Interviewer: How does a small helical binder grip a surface where exposed charges crowd a few greasy side chains? That is the problem at this site on an OsmC-like protein.

The target: MTIRVRQNAPGTLQFTATAEGHELPLDMPRPQGQGPDPHDYFDTSLGGCKAMTVMLYAQRKEIPLESVDVDVVRDAGEERKGIYRLTAKLTLHGPLSDAQIDELFSVAEKCPVHKLMTAVDVQVSTLVVRPA

The starting minibinder: GKSRDEVRRELARALAEALREHGGEMSPALRALYEEIAERLASGDSRRLFRMQRSVLEQFVSRLPNSSFAREYRRLPN

In silico complex, binder last:
């Protein structure tokens, strides 16, 4: 799978990412642009991962989770010091026992993207080419 | 010593105080998150909520390590 990122017009700071035929807008953060910016997509991937992981788990275990909301709140105030803080608030709707809530909380902490961000050795390399 | 409800209410007051003094240093969304946590700590069912959100409180302590809340949090038993 290849994600492709292309300028909307030459020399602009607006891009379009294409992933499996789906188009995702990219812009500069405020005040230079309107977003969403790369940090917004980073945070979104965590929130989406927790929501999907929790809902799928509940379905497989027949836990009566009706819906899940995830709010991801960023504190980037110390990013230049190497500290980037995300808080995911999950709101669980349904007739859930306290034990079921604890179970779903544990599952949300183990979602694949949470693991990628906190525990996995993500190896990144960059290749630069001239056009053919 | 102090009951668990008394400790919880003291933490809620300390968090609210830290937000009054330092909340202007935070984004509106971050401040609103911590204000909701302070409200939940004050509400009476904080023991379960406190355990479920410990990492969030630790992030607050890390963000404001010299605040009155950070001092109260560090006094909690492990």
């Amino acid at each position: 799978m290849t994600i492709r990122v292309r300028q909307n017009a030459p020399g602009t700071l607006q891009f379009t990412a294409t992933a499996e035929g789906h188009e995702l807008p990219l812009d500069m953060p405020r005040p230079q642009g309107q977003g969403p910016d790369p940090h917004d997509y980073f945070d979104t991937s965590l929130g989406g991962c927790k929501a999907m992981t929790v809902m799928l788990y509940a379905q497989r275990k027949e836990i009566p989770l009706e819906s899940v909301d995830v709010d991801v709140v960023r504190d980037a105030g110390e990013e230049r010091k190497g500290i980037y803080r995300l808080t995911a608030k999950l709101t669980l709707h349904g007739p859930l026992s306290d034990a079921q809530i604890d179970e779903l909380f544990s599952v949300a902490e183990k979602c694949p993207v949470h693991k990628l961000m906190t525990a996995v050795d993500v190896q990144v390399s960059t290749l630069v080419v001239r056009p053919a | 010593g102090k009951s668990r409800d008394e400790v919880r209410r003291e933490l809620a007051r300390a968090l609210a105080e830290a937000l009054r003094e330092h909340g202007g240093e935070m984004s509106p969304a971050l401040r609103a998150l911590y204000e909701e946590i302070a409200e939940r700590l004050a509400s009476g069912d904080s023991r379960r909520l406190f355990r479920m959100q410990r990492s969030v409180l630790e992030q607050f302590v890390s963000r404001l390590p010299n605040s009155s809340f950070a001092r109260e949090y560090r006094r909690l038993p492990n």

Designer: It has to cover nonpolar patches while offering partners to the polar groups it takes out of water. Every structure and outcome here is a computed prediction, with no assay behind it.

Interviewer: What about glutamine in place of the binder's Met52?

Designer: Met52, on helix 3, grazes the target's Phe105. The mutation is expected to make little difference, so it is left out. Glutamine rests against target Asp102 and Phe105, and binder Arg48 reaches target Ile101, without evident benefit.

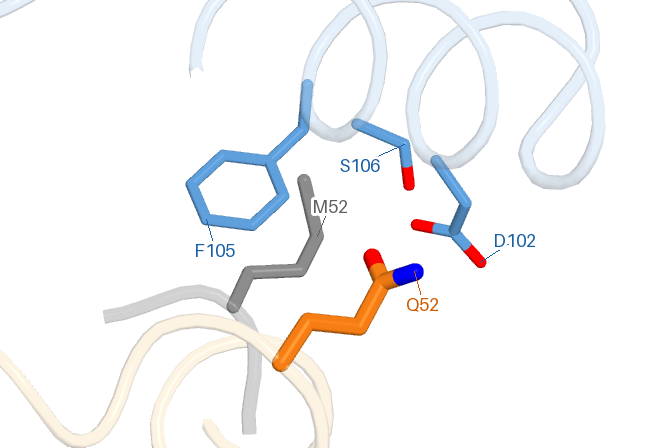
Glutamine (orange) in place of Met52 (gray, overlaid on the new pose), with target Asp102, Phe105 and Ser106 in blue. The close-ups each come from a single predicted structure, whose polar contacts are dashed; the text counts only contacts that most of the models share.

Interviewer: And asparagine in place of Val56?

Designer: Valine lightly touches target Thr87. This is expected to hurt badly. Asparagine keeps that touch, and contacts even appear elsewhere, so perhaps the cost lies in sheltering an unpaired polar amide.

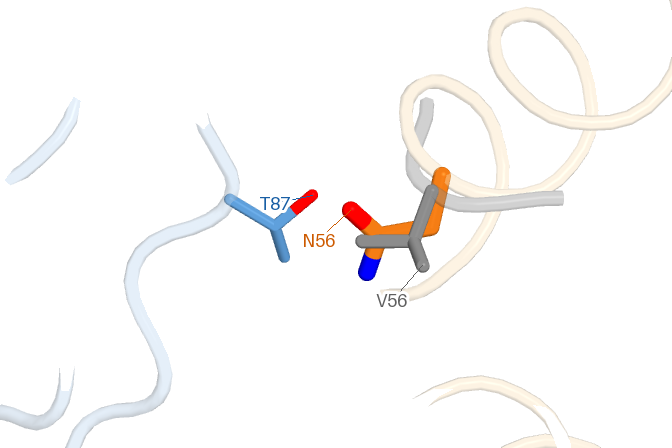
Asparagine in place of Val56, beside target Thr87.

Interviewer: Take leucine in place of Ala29, methionine in place of both Leu30 and Leu33, and glutamate in place of Arg63.

Designer: Ala29 brushes target Val73, which both leucines cover. Arg63 forms a salt bridge with target Asp75. The set is expected to hurt greatly, and no reliable complex emerges. Glutamate might repel that aspartate, though no mutation is isolated.

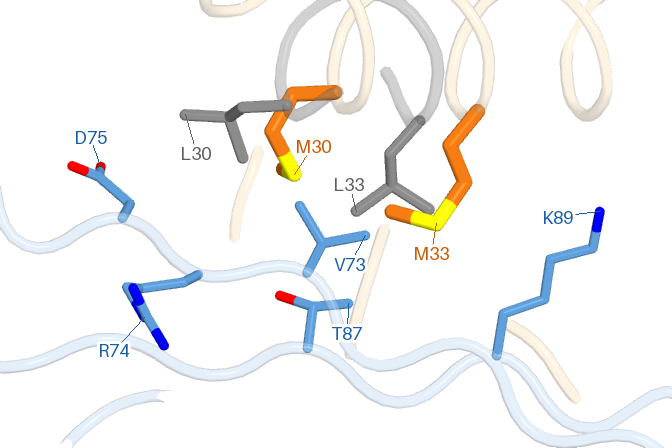
Methionines in place of Leu30 and Leu33, near target Val73, Asp75 and Thr87.

Interviewer: What does aspartate in place of Gln59 do?

Designer: Gln59 lies against the target's Arg85 and hydrogen-bonds to its Thr87 and Leu86 backbone. Aspartate is expected to hurt severely. It gains a salt bridge to that arginine but loses both hydrogen bonds. A short, charged group probably sheds water at too high a price here.

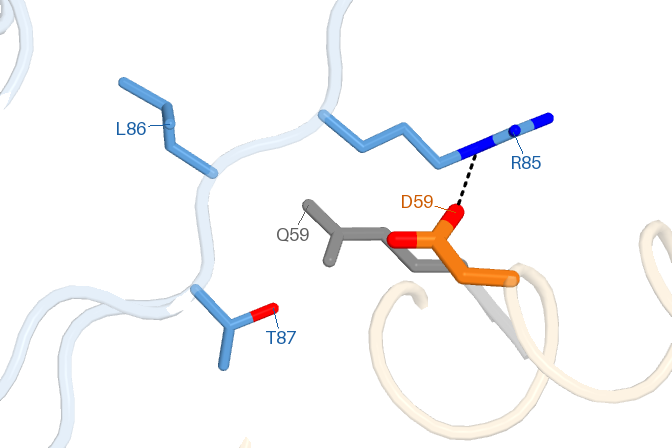
Aspartate in place of Gln59, with target Arg85, Leu86 and Thr87.

Interviewer: Consider phenylalanine in place of Arg48, glutamine in place of Met52, leucine in place of Gln53 and aspartate in place of Ser62.

Designer: Arg48 and Gln53 lack lasting contacts, Met52 grazes target Phe105, and Ser62 hydrogen-bonds to target Arg85. This variant is expected to help and becomes the running best.

Phe48 lies on the target helix at Asp98, Ala99 and Asp102. Gln52 hydrogen-bonds to target Asp102, and binder Arg51 to target Ser106. Asp62 forms a salt bridge with target Arg85, despite the target's nearby Glu78. Aromatic packing and charge pairing plausibly contribute, since Gln52 alone changes little.

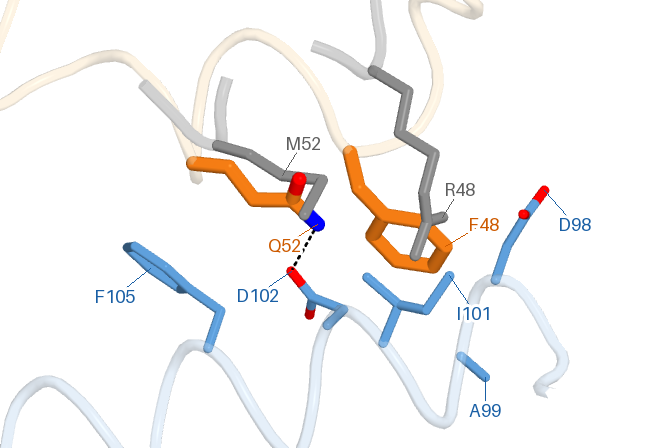
Phenylalanine in place of Arg48 and glutamine in place of Met52, with target Asp98, Ala99, Asp102 and Phe105.

Interviewer: Now tyrosine in place of Phe48, histidine in place of Val56, leucine in place of Gln59 and glutamine in place of Arg63?

Designer: Phe48 covers the target helix, Val56 and Gln59 meet target Thr87, and Arg63 pairs with target Asp75. Together they are expected to hurt badly when replaced. The binder finds no convincing placement, possibly because several anchors change at once.

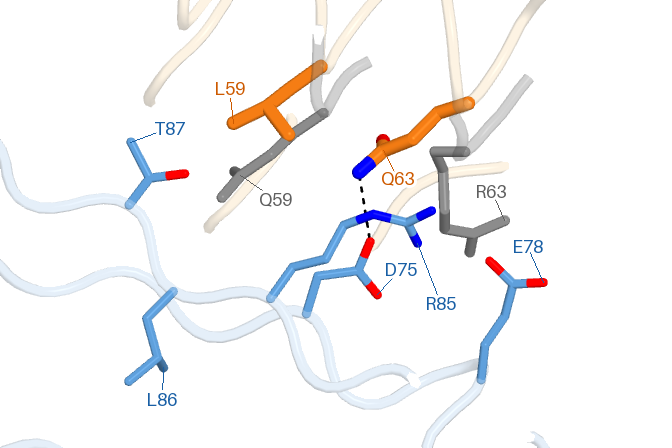
Leucine in place of Gln59 and glutamine in place of Arg63, with target Asp75, Arg85 and Thr87.

Interviewer: How about lysine in place of Arg54?

Designer: Arg54 has no stable target contact. The mutation is expected to hurt greatly. Lysine has none either, but the binder shifts and its Phe48 leaves target Ala99 and Asp102. The contacts don't explain that shift.

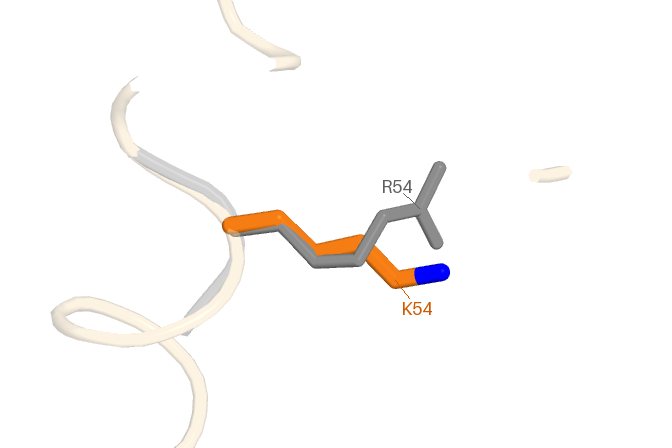
Lysine in place of Arg54, with no target residue close enough to draw.

Interviewer: And proline in place of Val56?

Designer: In the running best, valine rests on target Thr87. Proline is expected to help, and is carried forward. It only skims that threonine, so added contact isn't the reason. Proline often strains helices, but here it may adjust the backbone while staying nonpolar, unlike asparagine.

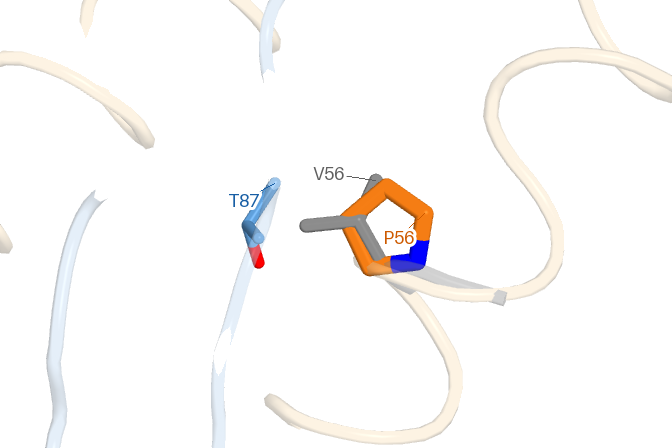
Proline in place of Val56, beside target Thr87.

Interviewer: What of glycine in place of Ala38, alanine in place of Ser46, tyrosine in place of Phe50 and valine in place of Glu72?

Designer: Only Ser46, in a loop, reaches the target, brushing its Asp98. The variant is expected to hurt. None of the replacements holds a contact, and glycine and valine may destabilize their helices.

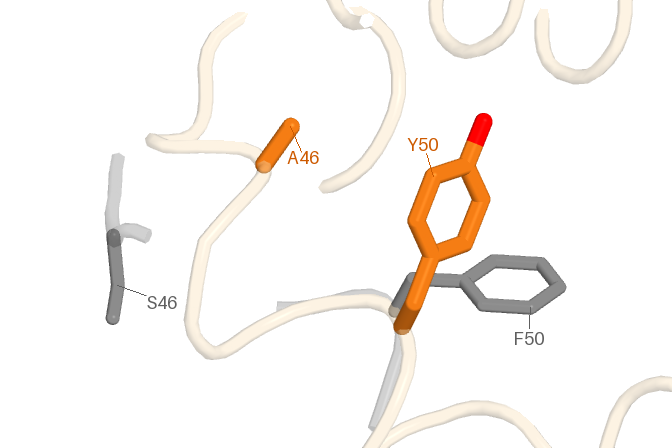
Alanine in place of Ser46 and tyrosine in place of Phe50, with the old binder overlaid on the new pose.

Interviewer: Suppose we have aspartate in place of Ala29, proline in place of Ser46, isoleucine in place of Arg51 and phenylalanine in place of Tyr73.

Designer: Ala29 and Ser46 make glancing contacts, and Tyr73 none. Arg51 engages the target's Asp102 by salt bridge, Phe105 by packing and Ser106 by hydrogen bond. This is expected to hurt severely. Ile51 just grazes that aspartate, and binder Phe48 loses its packing, suggesting that arginine helps seat this end.

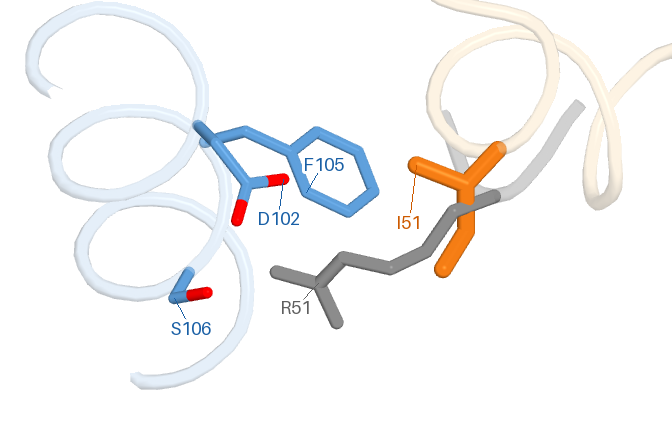
Isoleucine in place of Arg51, with target Asp102, Phe105 and Ser106.

Interviewer: Leucine in place of Phe69?

Designer: Phe69, on helix 4, makes no sustained target contact. The effect is expected to be about neutral, and the running best stands. Leucine likewise stays off the interface.

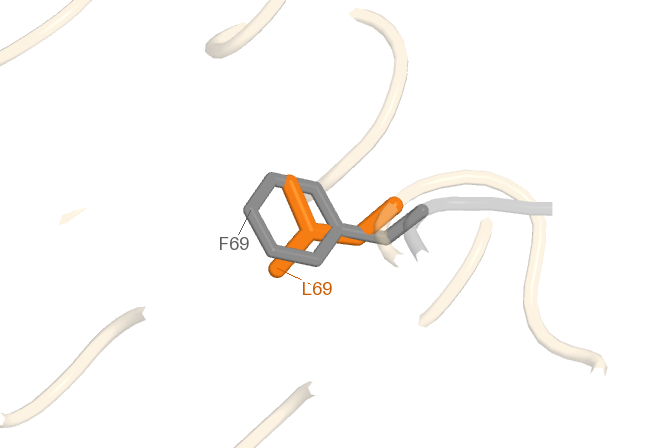
Leucine in place of Phe69, with no target residue in range.

Interviewer: Then alanine in place of Leu30, phenylalanine in place of Leu33, glutamate in place of Asp62 and glycine in place of Arg63?

Designer: The leucines cover target Val73, while Asp62 and Arg63 pair with target Arg85 and Asp75, respectively. These mutations are expected to hurt a great deal. No dependable pose remains, perhaps because packing and charge pairing are disturbed together.

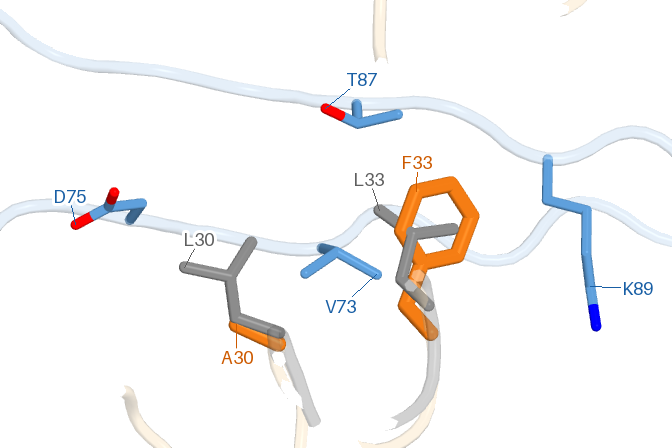
Alanine in place of Leu30 and phenylalanine in place of Leu33, near target Val73, Asp75 and Thr87.

Interviewer: What about leucine in place of Ala29, histidine in place of Leu33, aspartate in place of Glu36 and phenylalanine in place of Arg63?

Designer: Ala29 and Leu33 touch target Val73, and Glu36 and Arg63 form salt bridges with target Lys89 and Asp75. The combination is expected to hurt badly, leaving the binder's placement uncertain. Phenylalanine cannot pair with an acid, and the shorter aspartate may miss the lysine.

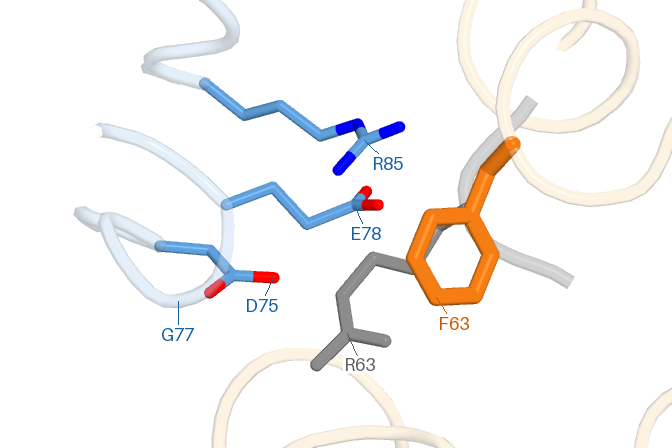
Phenylalanine in place of Arg63, with target Asp75, Glu78 and Arg85.

Interviewer: And arginine in place of Leu30, glutamine in place of Arg47, and tyrosine in place of both Asp62 and Arg63?

Designer: Leu30 sits on target Val73 and Asp75, Arg47 has no regular partner, and the other two make salt bridges. This is expected to hurt greatly. No credible complex forms, and lost charge pairs could be responsible, as could a charge on the nonpolar patch.

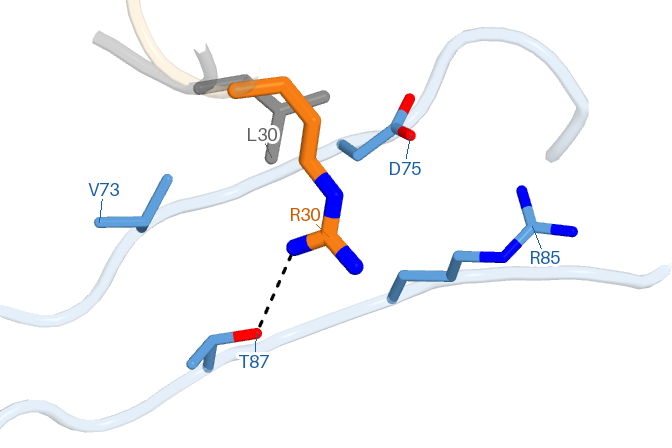
Arginine in place of Leu30, with target Val73, Asp75, Arg85 and Thr87.

Interviewer: Take arginine in place of Ala16, glutamate in place of Ala32, glycine in place of Ser55 and phenylalanine in place of Leu64.

Designer: None of those consistently touches the target. The variant is expected to help, and all four mutations join the running best. The new residues make no steady contacts either, so the interface leaves this gain unexplained.

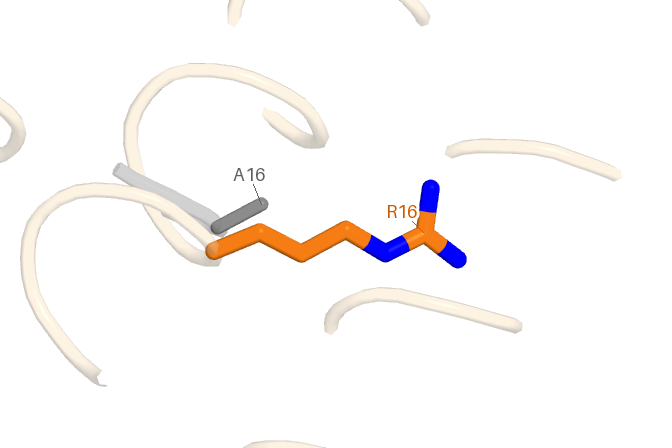
Arginine in place of Ala16, with no target residue near enough to show.

Interviewer: How does methionine in place of Gln59 fare?

Designer: Gln59 still hydrogen-bonds to target Leu86 and Thr87. Methionine is expected to leave things much the same, so glutamine stays. Only the packing against target Arg85 survives, which suggests that a flexible, uncharged chain can manage without those bonds.

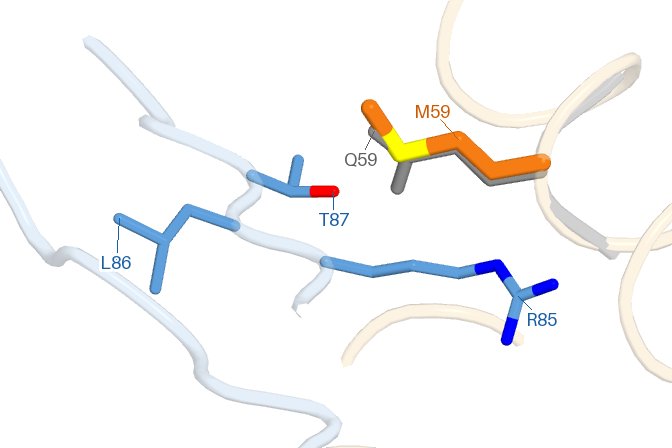
Methionine in place of Gln59, with target Arg85, Leu86 and Thr87.

Interviewer: What about tyrosine in place of Ala29, methionine in place of Leu33, glycine in place of Ser46 and tryptophan in place of Gln59?

Designer: Ala29 and Ser46 skim the target, Leu33 covers target Val73 and Thr87, and Gln59 makes its hydrogen bonds. The set is expected to hurt severely. The first three replacements keep similar contacts, while tryptophan lies on target Arg85 and Leu86 without those bonds. Since methionine at 59 tolerates that loss, bulk or the accompanying mutations seem likelier causes.

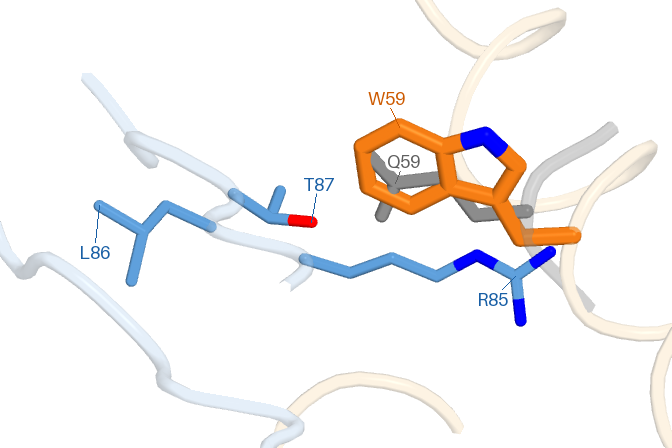
Tryptophan in place of Gln59, with target Arg85, Leu86 and Thr87.

Interviewer: Which design is best overall?

Designer: The one carrying Arg16, Glu32, Phe48, Gln52, Leu53, Gly55, Pro56, Asp62 and Phe64, which is predicted to bind far better than the start.

Its sequence: GKSRDEVRRELARALREALREHGGEMSPALRELYEEIAERLASGDSRFLFRQLRGPLEQFVDRFPNSSFAREYRRLPN

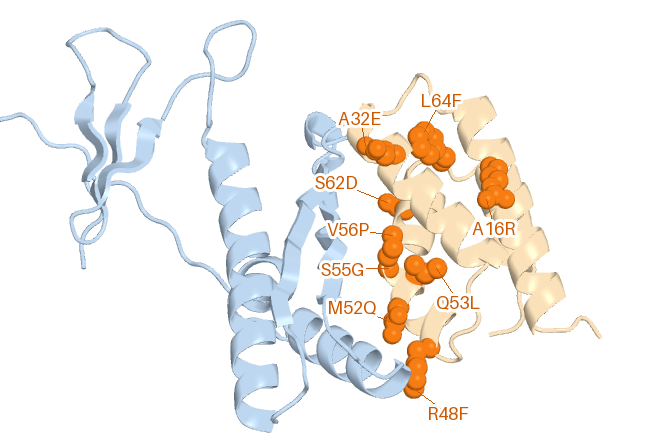
The final complex, with the target pale blue, the binder pale orange and the changed side chains as orange spheres.

Interviewer: So what does this target want?

Designer: Along the target's strands, the predictions favor leucines at binder positions 30 and 33 over target Val73, flanked by complementary charges: Glu36 for target Lys89, Asp62 for target Arg85 and Arg63 for target Asp75. On the target helix, they favor an aromatic ring at binder position 48, arginine at 51 and a hydrogen-bonding side chain at 52. Most of that evidence comes from grouped mutations.

Single mutations favor proline at 56, uncharged glutamine or methionine at 59, and keeping Arg54. The predictions argue against asparagine at 56, aspartate at 59, and replacing Arg63 together with other interface residues.